The target was a DUF1493 family protein from Pseudoalteromonas: MSKDKYEKQVLDFVSLSCSIPVQKLTMSSTLQGKLGLDGDDADEFMNSFFEEFHIDRSSFNFEKYFSNESSINPFSLFWKSKKRSIEKIDLSMLANAVKTRRW

The starting design was a 75-residue minibinder: MRRRRGGFMSRADQRYMRAALRRARRMYIAYRRSGYDPRRRAALLRVIRRNLRAARGDEDMRAVLRLLLRKVLAA

The predicted pose of the binder on its target:
């Protein structure tokens, strides 16, 4: 199965959306890390991505990948920091979603 | 905009160019949604070319602008 077609589509989309040259992106680059997406920016990115490539998003759970916790309780912050195991989205996951047309 | 010796843009210049790219990207989306209206194409090409001149010394931004240019020319 050719990954070049779907990987190219994702690289172009990410490059234009995040102002990062394709040459600085790899399939292991993550939305949360290299792209630095969080909060409303991440929501807008994911919505645009699903719309651009006509992807079935019924299995997508935003809070699994992007947490915008704003609690100021010191005890809550301590526990949240220890339990913050947010799954990362890399560009290979995006390319697979483009290929299969589903998350 | 080109205050820096040695080719690094200031943070203010970088924010300006990122905003300019976002605007150009929105123009590209509008161009697609219009059914590739020739007047929108011409306006978008002028904006991209102006931004390419403004981004001299910022090769990362120029690379992204050239990608956008290629998509417009290929449409």
């Amino acid at each position: 199965m050719s990954k070049d077609k779907y990987e190219k589509q994702v690289l172009d989309f990410v490059s234009l959306s995040c102002s990062i040259p394709v040459q600085k992106l790899t399939m292991s680059s993550t939305l949360q890390g290299k792209l630095g997406l969080d909060g409303d920016d991440a929501d807008e990115f994911m919505n645009s991505f699903f719309e651009e490539f006509h992807i079935d998003r019924s299995s997508f759970n935003f809070e699994k990948y992007f947490s915008n916790e704003s609690s100021i309780n010191p005890f809550s912050l301590f526990w949240k920091s220890k339990k913050r195991s947010i799954e990362k989205i890399d560009l290979s996951m995006l390319a697979n979603a483009v290929k299969t047309r589903r998350w | 905009m080109r205050r820096r010796r040695g080719g690094f843009m200031s943070r203010a210049d970088q924010r300006y160019m990122r905003a300019a790219l976002r605007r150009a990207r929105r123009m590209y989306i509008a161009y697609r949604r219009s059914g590739y209206d020739p007047r929108r194409r011409a306006a978008l090409l002028r904006v991209i070319r102006r931004n390419l001149r403004a981004a001299r010394g910022d090769e990362d931004m120029r690379a992204v602008l050239r990608l956008l240019l290629r998509k417009v020319l290929a449409a």

The site combined helical residues of the target, including Asp12, Leu16, Ser17 and Glu52, with a loop carrying Ser19, Ile20, Pro21 and Lys24. The binder met it with helices 1 and 3. All structures and binding effects here came from calculation, not from experiment. Each mutant was built on and compared with the template, the best design up to that point.

## Mutant 1: R25E and L68D

In binder helix 1, Arg25 rested against target Leu16 and hydrogen-bonded to Ser17, while Leu68 in helix 3 also touched Leu16. Both were made acidic.

Predicted binding was greatly reduced, and no reliable complex emerged. Carboxylates probably made poor neighbours for the nonpolar Leu16, though either mutation could have been responsible.

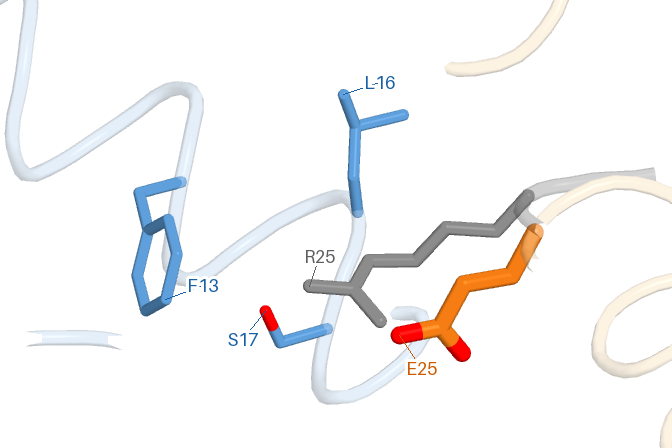
R25E in the template's pose near target Phe13, Leu16 and Ser17, with the old side chain gray, the new one orange and target residues blue. These views use one predicted model apiece and draw its polar contacts as dashes; some don't hold up in repeat predictions, and the text doesn't count them.

## Mutant 2: L67W

Binder Leu67, in helix 3, lay against target Asp12 and Leu16. Tryptophan offered a larger hydrophobic surface in its place.

The modelled interaction got much weaker, leaving the binder's placement uncertain. The rigid indole may not have fitted a space suited to leucine.

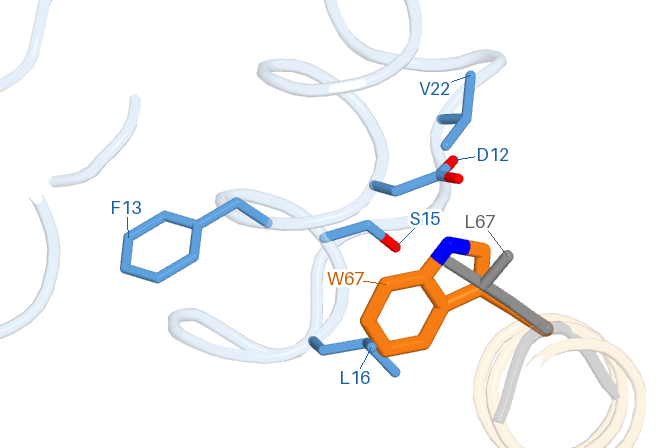
L67W in the template's pose near target Asp12, Ser15 and Leu16.

## Mutant 3: D60A

Asp60, early in binder helix 3, touched Pro21 and Lys24 of the target loop and formed a salt bridge with the lysine. It was trimmed to alanine.

Predicted binding fell sharply, with no dependable pose. Alanine cannot pair with lysine, so the mutation probably removed an anchor on the loop.

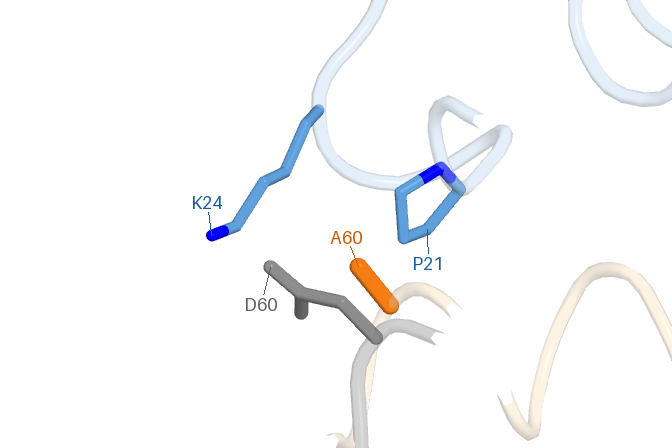
D60A in the template's pose beside target Pro21 and Lys24.

## Mutant 4: L69R and K71Y

Both mutations lay in binder helix 3. Leu69 had no lasting target contact, whereas Lys71 formed a salt bridge with target Asp12 and touched Leu16.

Predicted binding was improved, and this mutant became the template. Tyr71 hydrogen-bonded to Asp12 and packed against it, giving up the Leu16 contact, while Arg69 made no steady contact. Tyrosine offers a carboxylate both a hydroxyl donor and a flat surface, which may have helped, but the gain belonged to the pair.

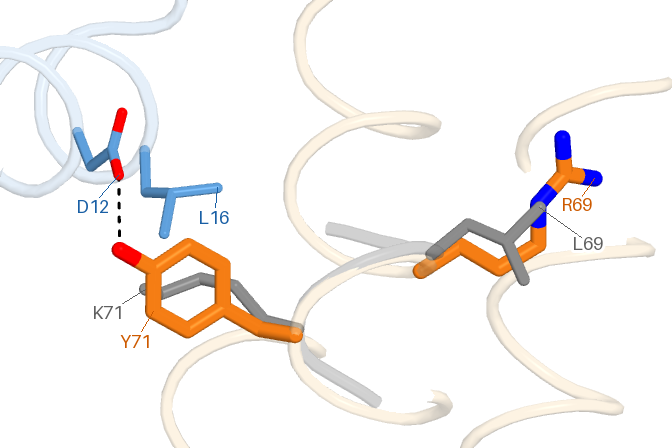
K71Y and L69R, with target Asp12 and Leu16.

## Mutant 5: R66E

Arg66 in binder helix 3 did not consistently touch the target. Glutamate reversed its charge.

The modelled interaction got weaker. Glu66 made no steady contact either, so the contacts did not explain the loss. A change in the binder's overall charge or helix stability was one possibility.

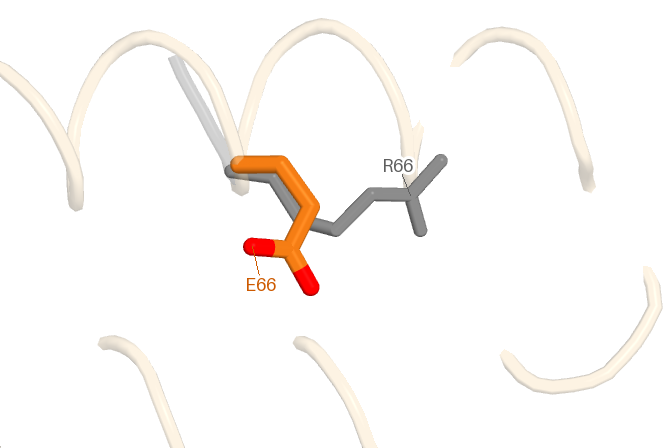
R66E, with no target residue near enough to draw.

## Mutant 6: R22T

Threonine replaced Arg22, a residue of binder helix 1 without a regular partner on the target.

Predicted binding was reduced. Thr22 found no partner, and elsewhere binder Ala63 lost its contact with target Pro21. Threonine is less comfortable in helices than arginine, so it may have shifted how the binder sat.

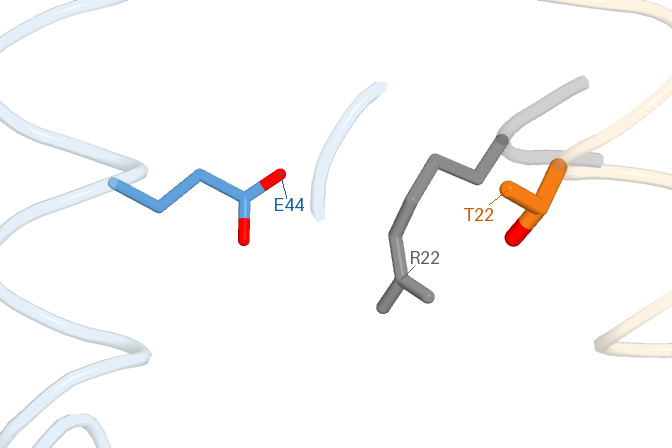
R22T, with target Glu44.

## Mutant 7: L68I

Binder Leu68, which leaned on target Leu16 from helix 3, was exchanged for its isomer isoleucine.

The result was a far weaker modelled interaction and no trustworthy pose. Isoleucine is similarly hydrophobic but branches closer to the backbone, which could have spoiled the packing or strained the helix. Nonpolar character alone did not seem sufficient here.

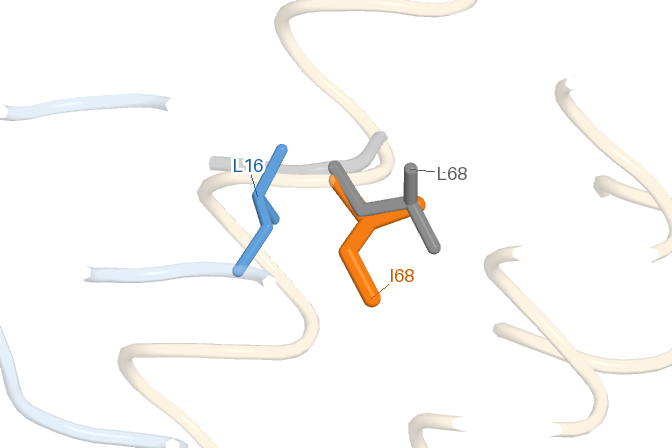
L68I in the template's pose beside target Leu16.

## Mutant 8: L67M

Methionine, flexible and close to leucine in size, replaced binder Leu67 where it met target Asp12 and Leu16.

Predicted binding was greatly reduced, and the complex could not be modelled reliably. Bulk alone could not account for both this and the tryptophan result, suggesting that leucine's forked shape mattered.

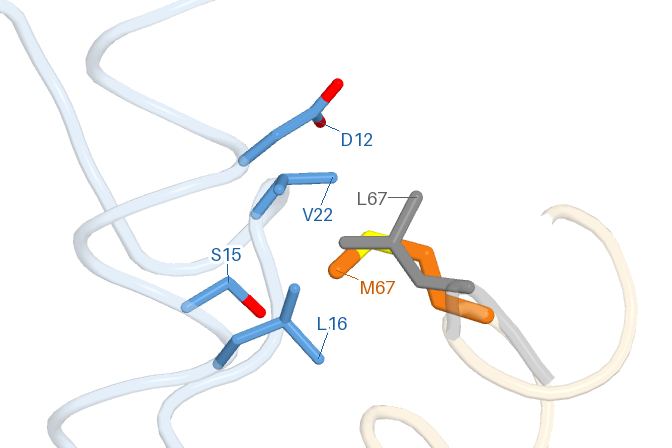
L67M near target Asp12, Ser15, Leu16 and Val22.

## Mutant 9: R32Y and Y71K

Arg32 in binder helix 1 formed a salt bridge with target Glu52, and Tyr71 touched and hydrogen-bonded to target Asp12. The first became tyrosine and the second returned to lysine.

The modelled interaction got much weaker, with no clear binding arrangement. Lys71 had been compatible with a pose in the starting design, so suspicion fell on the lost charge pair at Glu52, although the two effects were not separated.

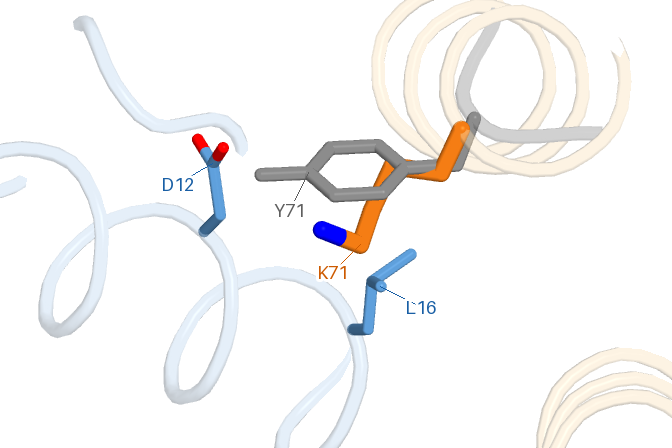
Y71K near target Asp12 and Leu16.

## Mutant 10: V64H

From helix 3, binder Val64 nestled among target Leu16, Ser19, Ile20 and Pro21, where the target's helix gave way to the loop. It was changed to histidine.

A large drop in predicted binding followed, and the pose became uncertain. The bigger, polar ring probably crowded a snug and largely nonpolar spot.

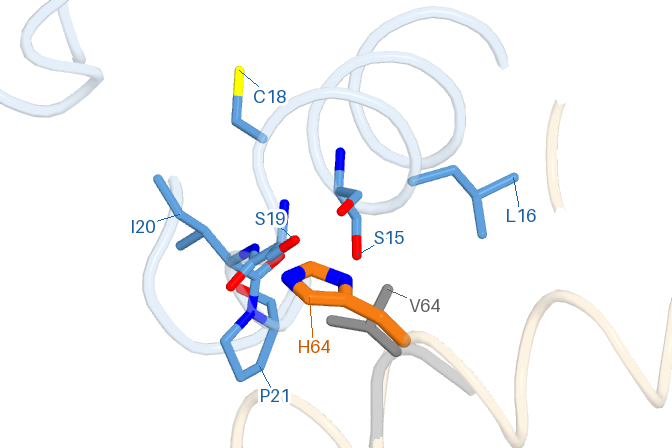
V64H in the template's pose near target Leu16, Ser19, Ile20 and Pro21.

## Mutant 11: R33H and D60Q

Arg33 in binder helix 1 had no persistent target contact, while Asp60 lay against target Pro21 and paired with Lys24. They became histidine and glutamine, respectively.

Predicted binding was much reduced, without a credible pose. Glutamine can hydrogen-bond but, like alanine, lacks a negative charge. This fitted a need for the Lys24 salt bridge, though R33H may have contributed.

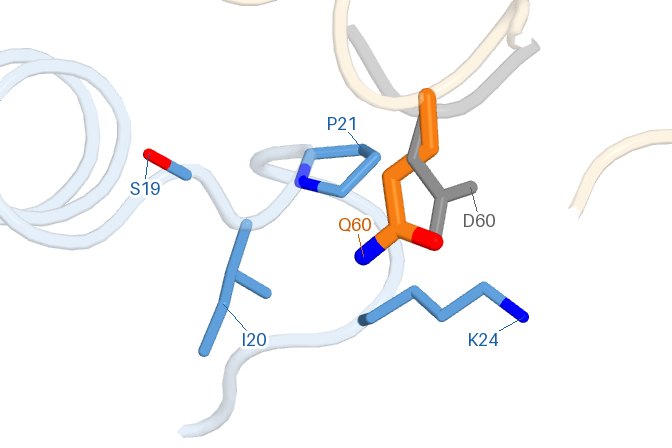
D60Q near target Ser19, Ile20, Pro21 and Lys24.

## Mutant 12: L21H

Leu21 in binder helix 1 rested on target Ser19. Histidine put a polar ring in that position.

The modelled interaction got stronger, and this mutant became the template. In place of the Ser19 contact, His21 hydrogen-bonded to the backbone of target Leu16. Carbonyls near the end of a helix often have spare hydrogen-bonding capacity, which histidine could probably use and leucine could not.

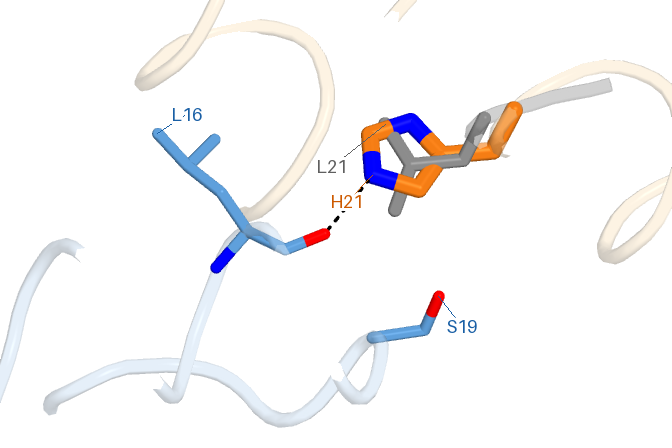
L21H, with target Leu16 and Ser19.

## Mutant 13: Y71D

Aspartate replaced binder Tyr71, the helix 3 residue that lay against target Asp12 and hydrogen-bonded to it.

Predicted binding dropped steeply, and no reliable pose remained. Lysine and tyrosine could both reach Asp12 and donate a hydrogen bond, whereas the short aspartate probably offered only repulsion.

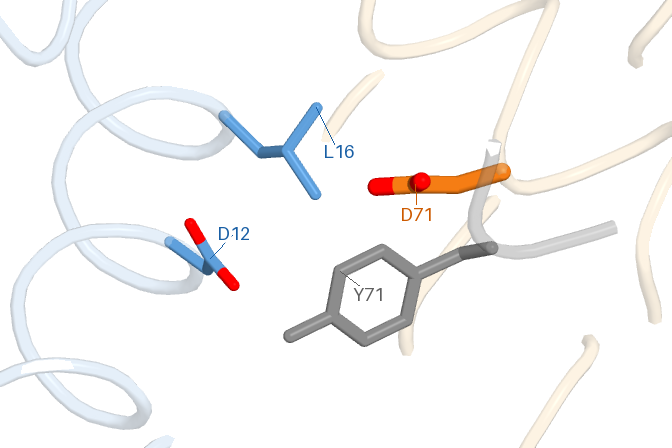
Y71D near target Asp12 and Leu16.

## Mutant 14: R32E

Binder Arg32, the salt-bridge partner of target Glu52, was changed to glutamate.

The modelled interaction got far weaker. Glu32 sat close to Glu52, so like charges faced each other where opposite ones had paired. Together with the mutant containing R32Y, this suggested that the position needed a positive charge.

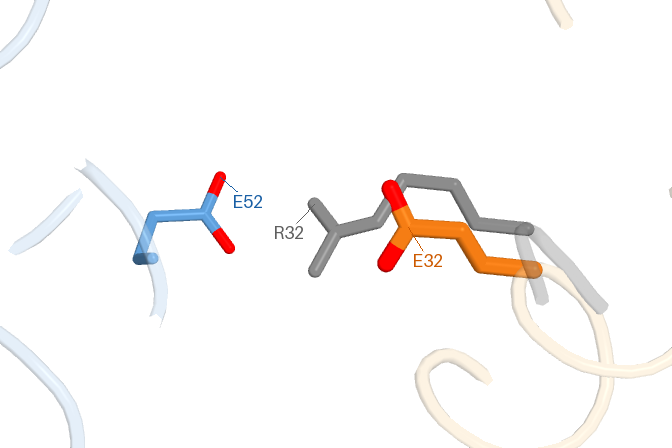
R32E beside target Glu52.

## Mutant 15: L67F

Phenylalanine took the place of binder Leu67, next to target Asp12 and Leu16 in the template.

Predicted binding was greatly reduced, and the binder had no well-defined placement. Tryptophan, methionine and phenylalanine are all hydrophobic, yet none stood in for leucine, which pointed to a close steric fit.

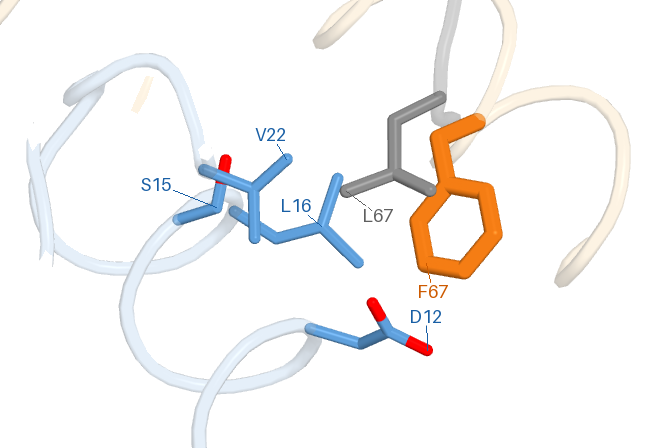
L67F near target Asp12, Ser15, Leu16 and Val22.

## Mutant 16: R49Y and N51D

Arg49 and Asn51 lay in binder helix 2, and neither regularly touched the target. They became tyrosine and aspartate.

The modelled interaction was much weaker. The new residues also made no steady target contact, leaving no direct explanation. The pair lowered the binder's positive charge and may have disturbed the support for its binding helices.

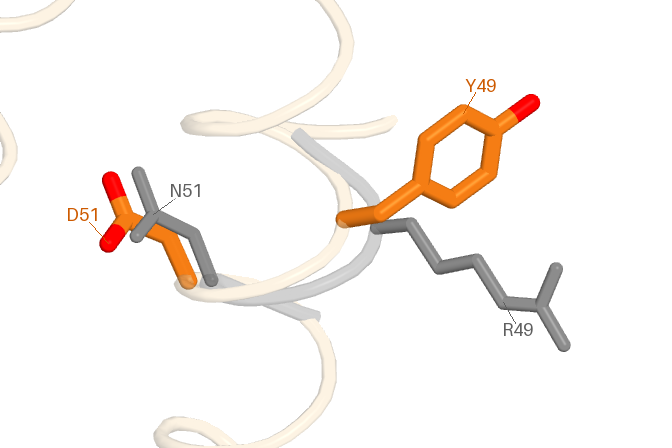
R49Y and N51D, with no target residue near enough to draw.

## Mutant 17: Q14L and H21L

In binder helix 1, Gln14 had no lasting target contact, and His21 hydrogen-bonded to the backbone of target Leu16. Both became leucine.

Predicted binding was sharply reduced. Leu21 returned to target Ser19 without the hydrogen bond, Leu14 gained no contact, and binder Ala63 no longer touched target Pro21. The missing hydrogen bond probably explained part of the loss.

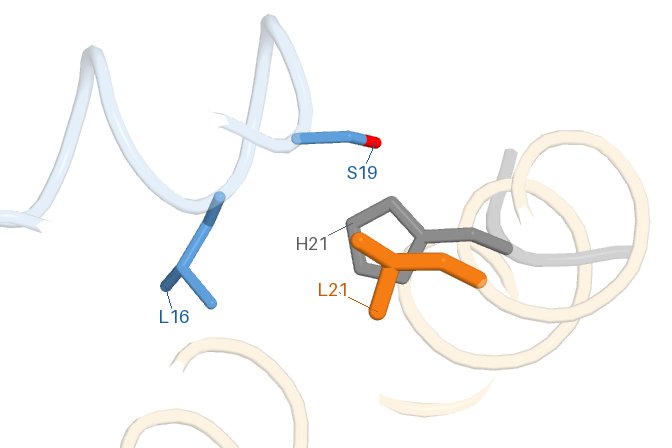
H21L, with target Leu16 and Ser19.

## Mutant 18: H21L and R40M

Leucine again replaced binder His21, the partner of the target's Leu16 backbone. Methionine replaced Arg40, a helix 2 residue with no regular target contact.

The modelled interaction got weaker. Leu21 rested on target Ser19, and Met40 found no partner. The loss was consistent with undoing L21H, and its smaller size hinted that Q14L had carried an extra cost in the previous mutant.

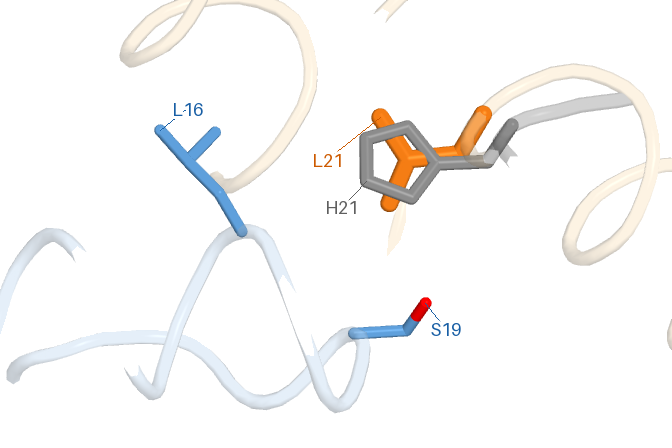
H21L near target Leu16 and Ser19.

## The final design and what the target wants

The best design was mutant 12, carrying L21H, L69R and K71Y: MRRRRGGFMSRADQRYMRAAHRRARRMYIAYRRSGYDPRRRAALLRVIRRNLRAARGDEDMRAVLRLLRRYVLAA

Its predicted binding was greatly improved over the start, and its interface was modelled with confidence.

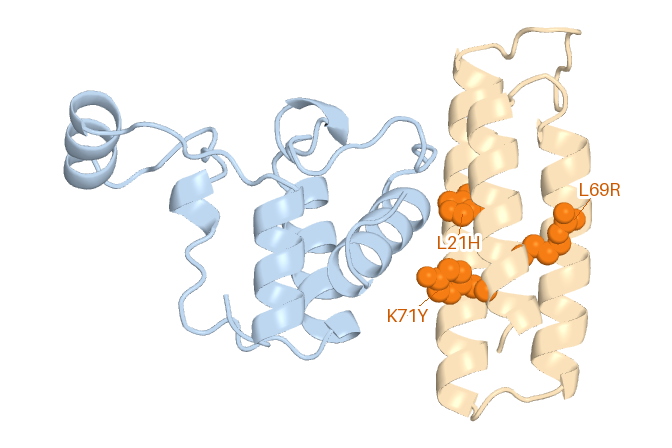
The final complex, with the target pale blue, the binder pale orange and side chains that differ from the start as orange spheres.

The predictions favored a closely fitted nonpolar centre on binder helix 3. Val64 filled the spot between target Leu16 and the loop, Leu67 and Leu68 lay against Leu16, and Ala63 touched Pro21. A compact side chain appeared to suit position 64, and leucine specifically suited 67 and 68.

Around that centre, the predictions favored matched polar partners: aspartate at binder position 60 for target Lys24, arginine at 32 for Glu52, and histidine at 21 for the Leu16 backbone. Position 71 suited a long hydrogen-bond donor for Asp12, with tyrosine in the best design, although its advantage over lysine was never isolated. Arg25 stayed against Leu16 and hydrogen-bonded to Ser17, but was never mutated alone.

The predictions argued against acids facing target Asp12 or Glu52, neutral residues opposite Lys24, and even conservative swaps in the nonpolar centre. Residues outside the interface also called for care, since mutants that removed binder Arg22, Arg66 or Arg49 (the last alongside N51D) all had reduced predicted binding.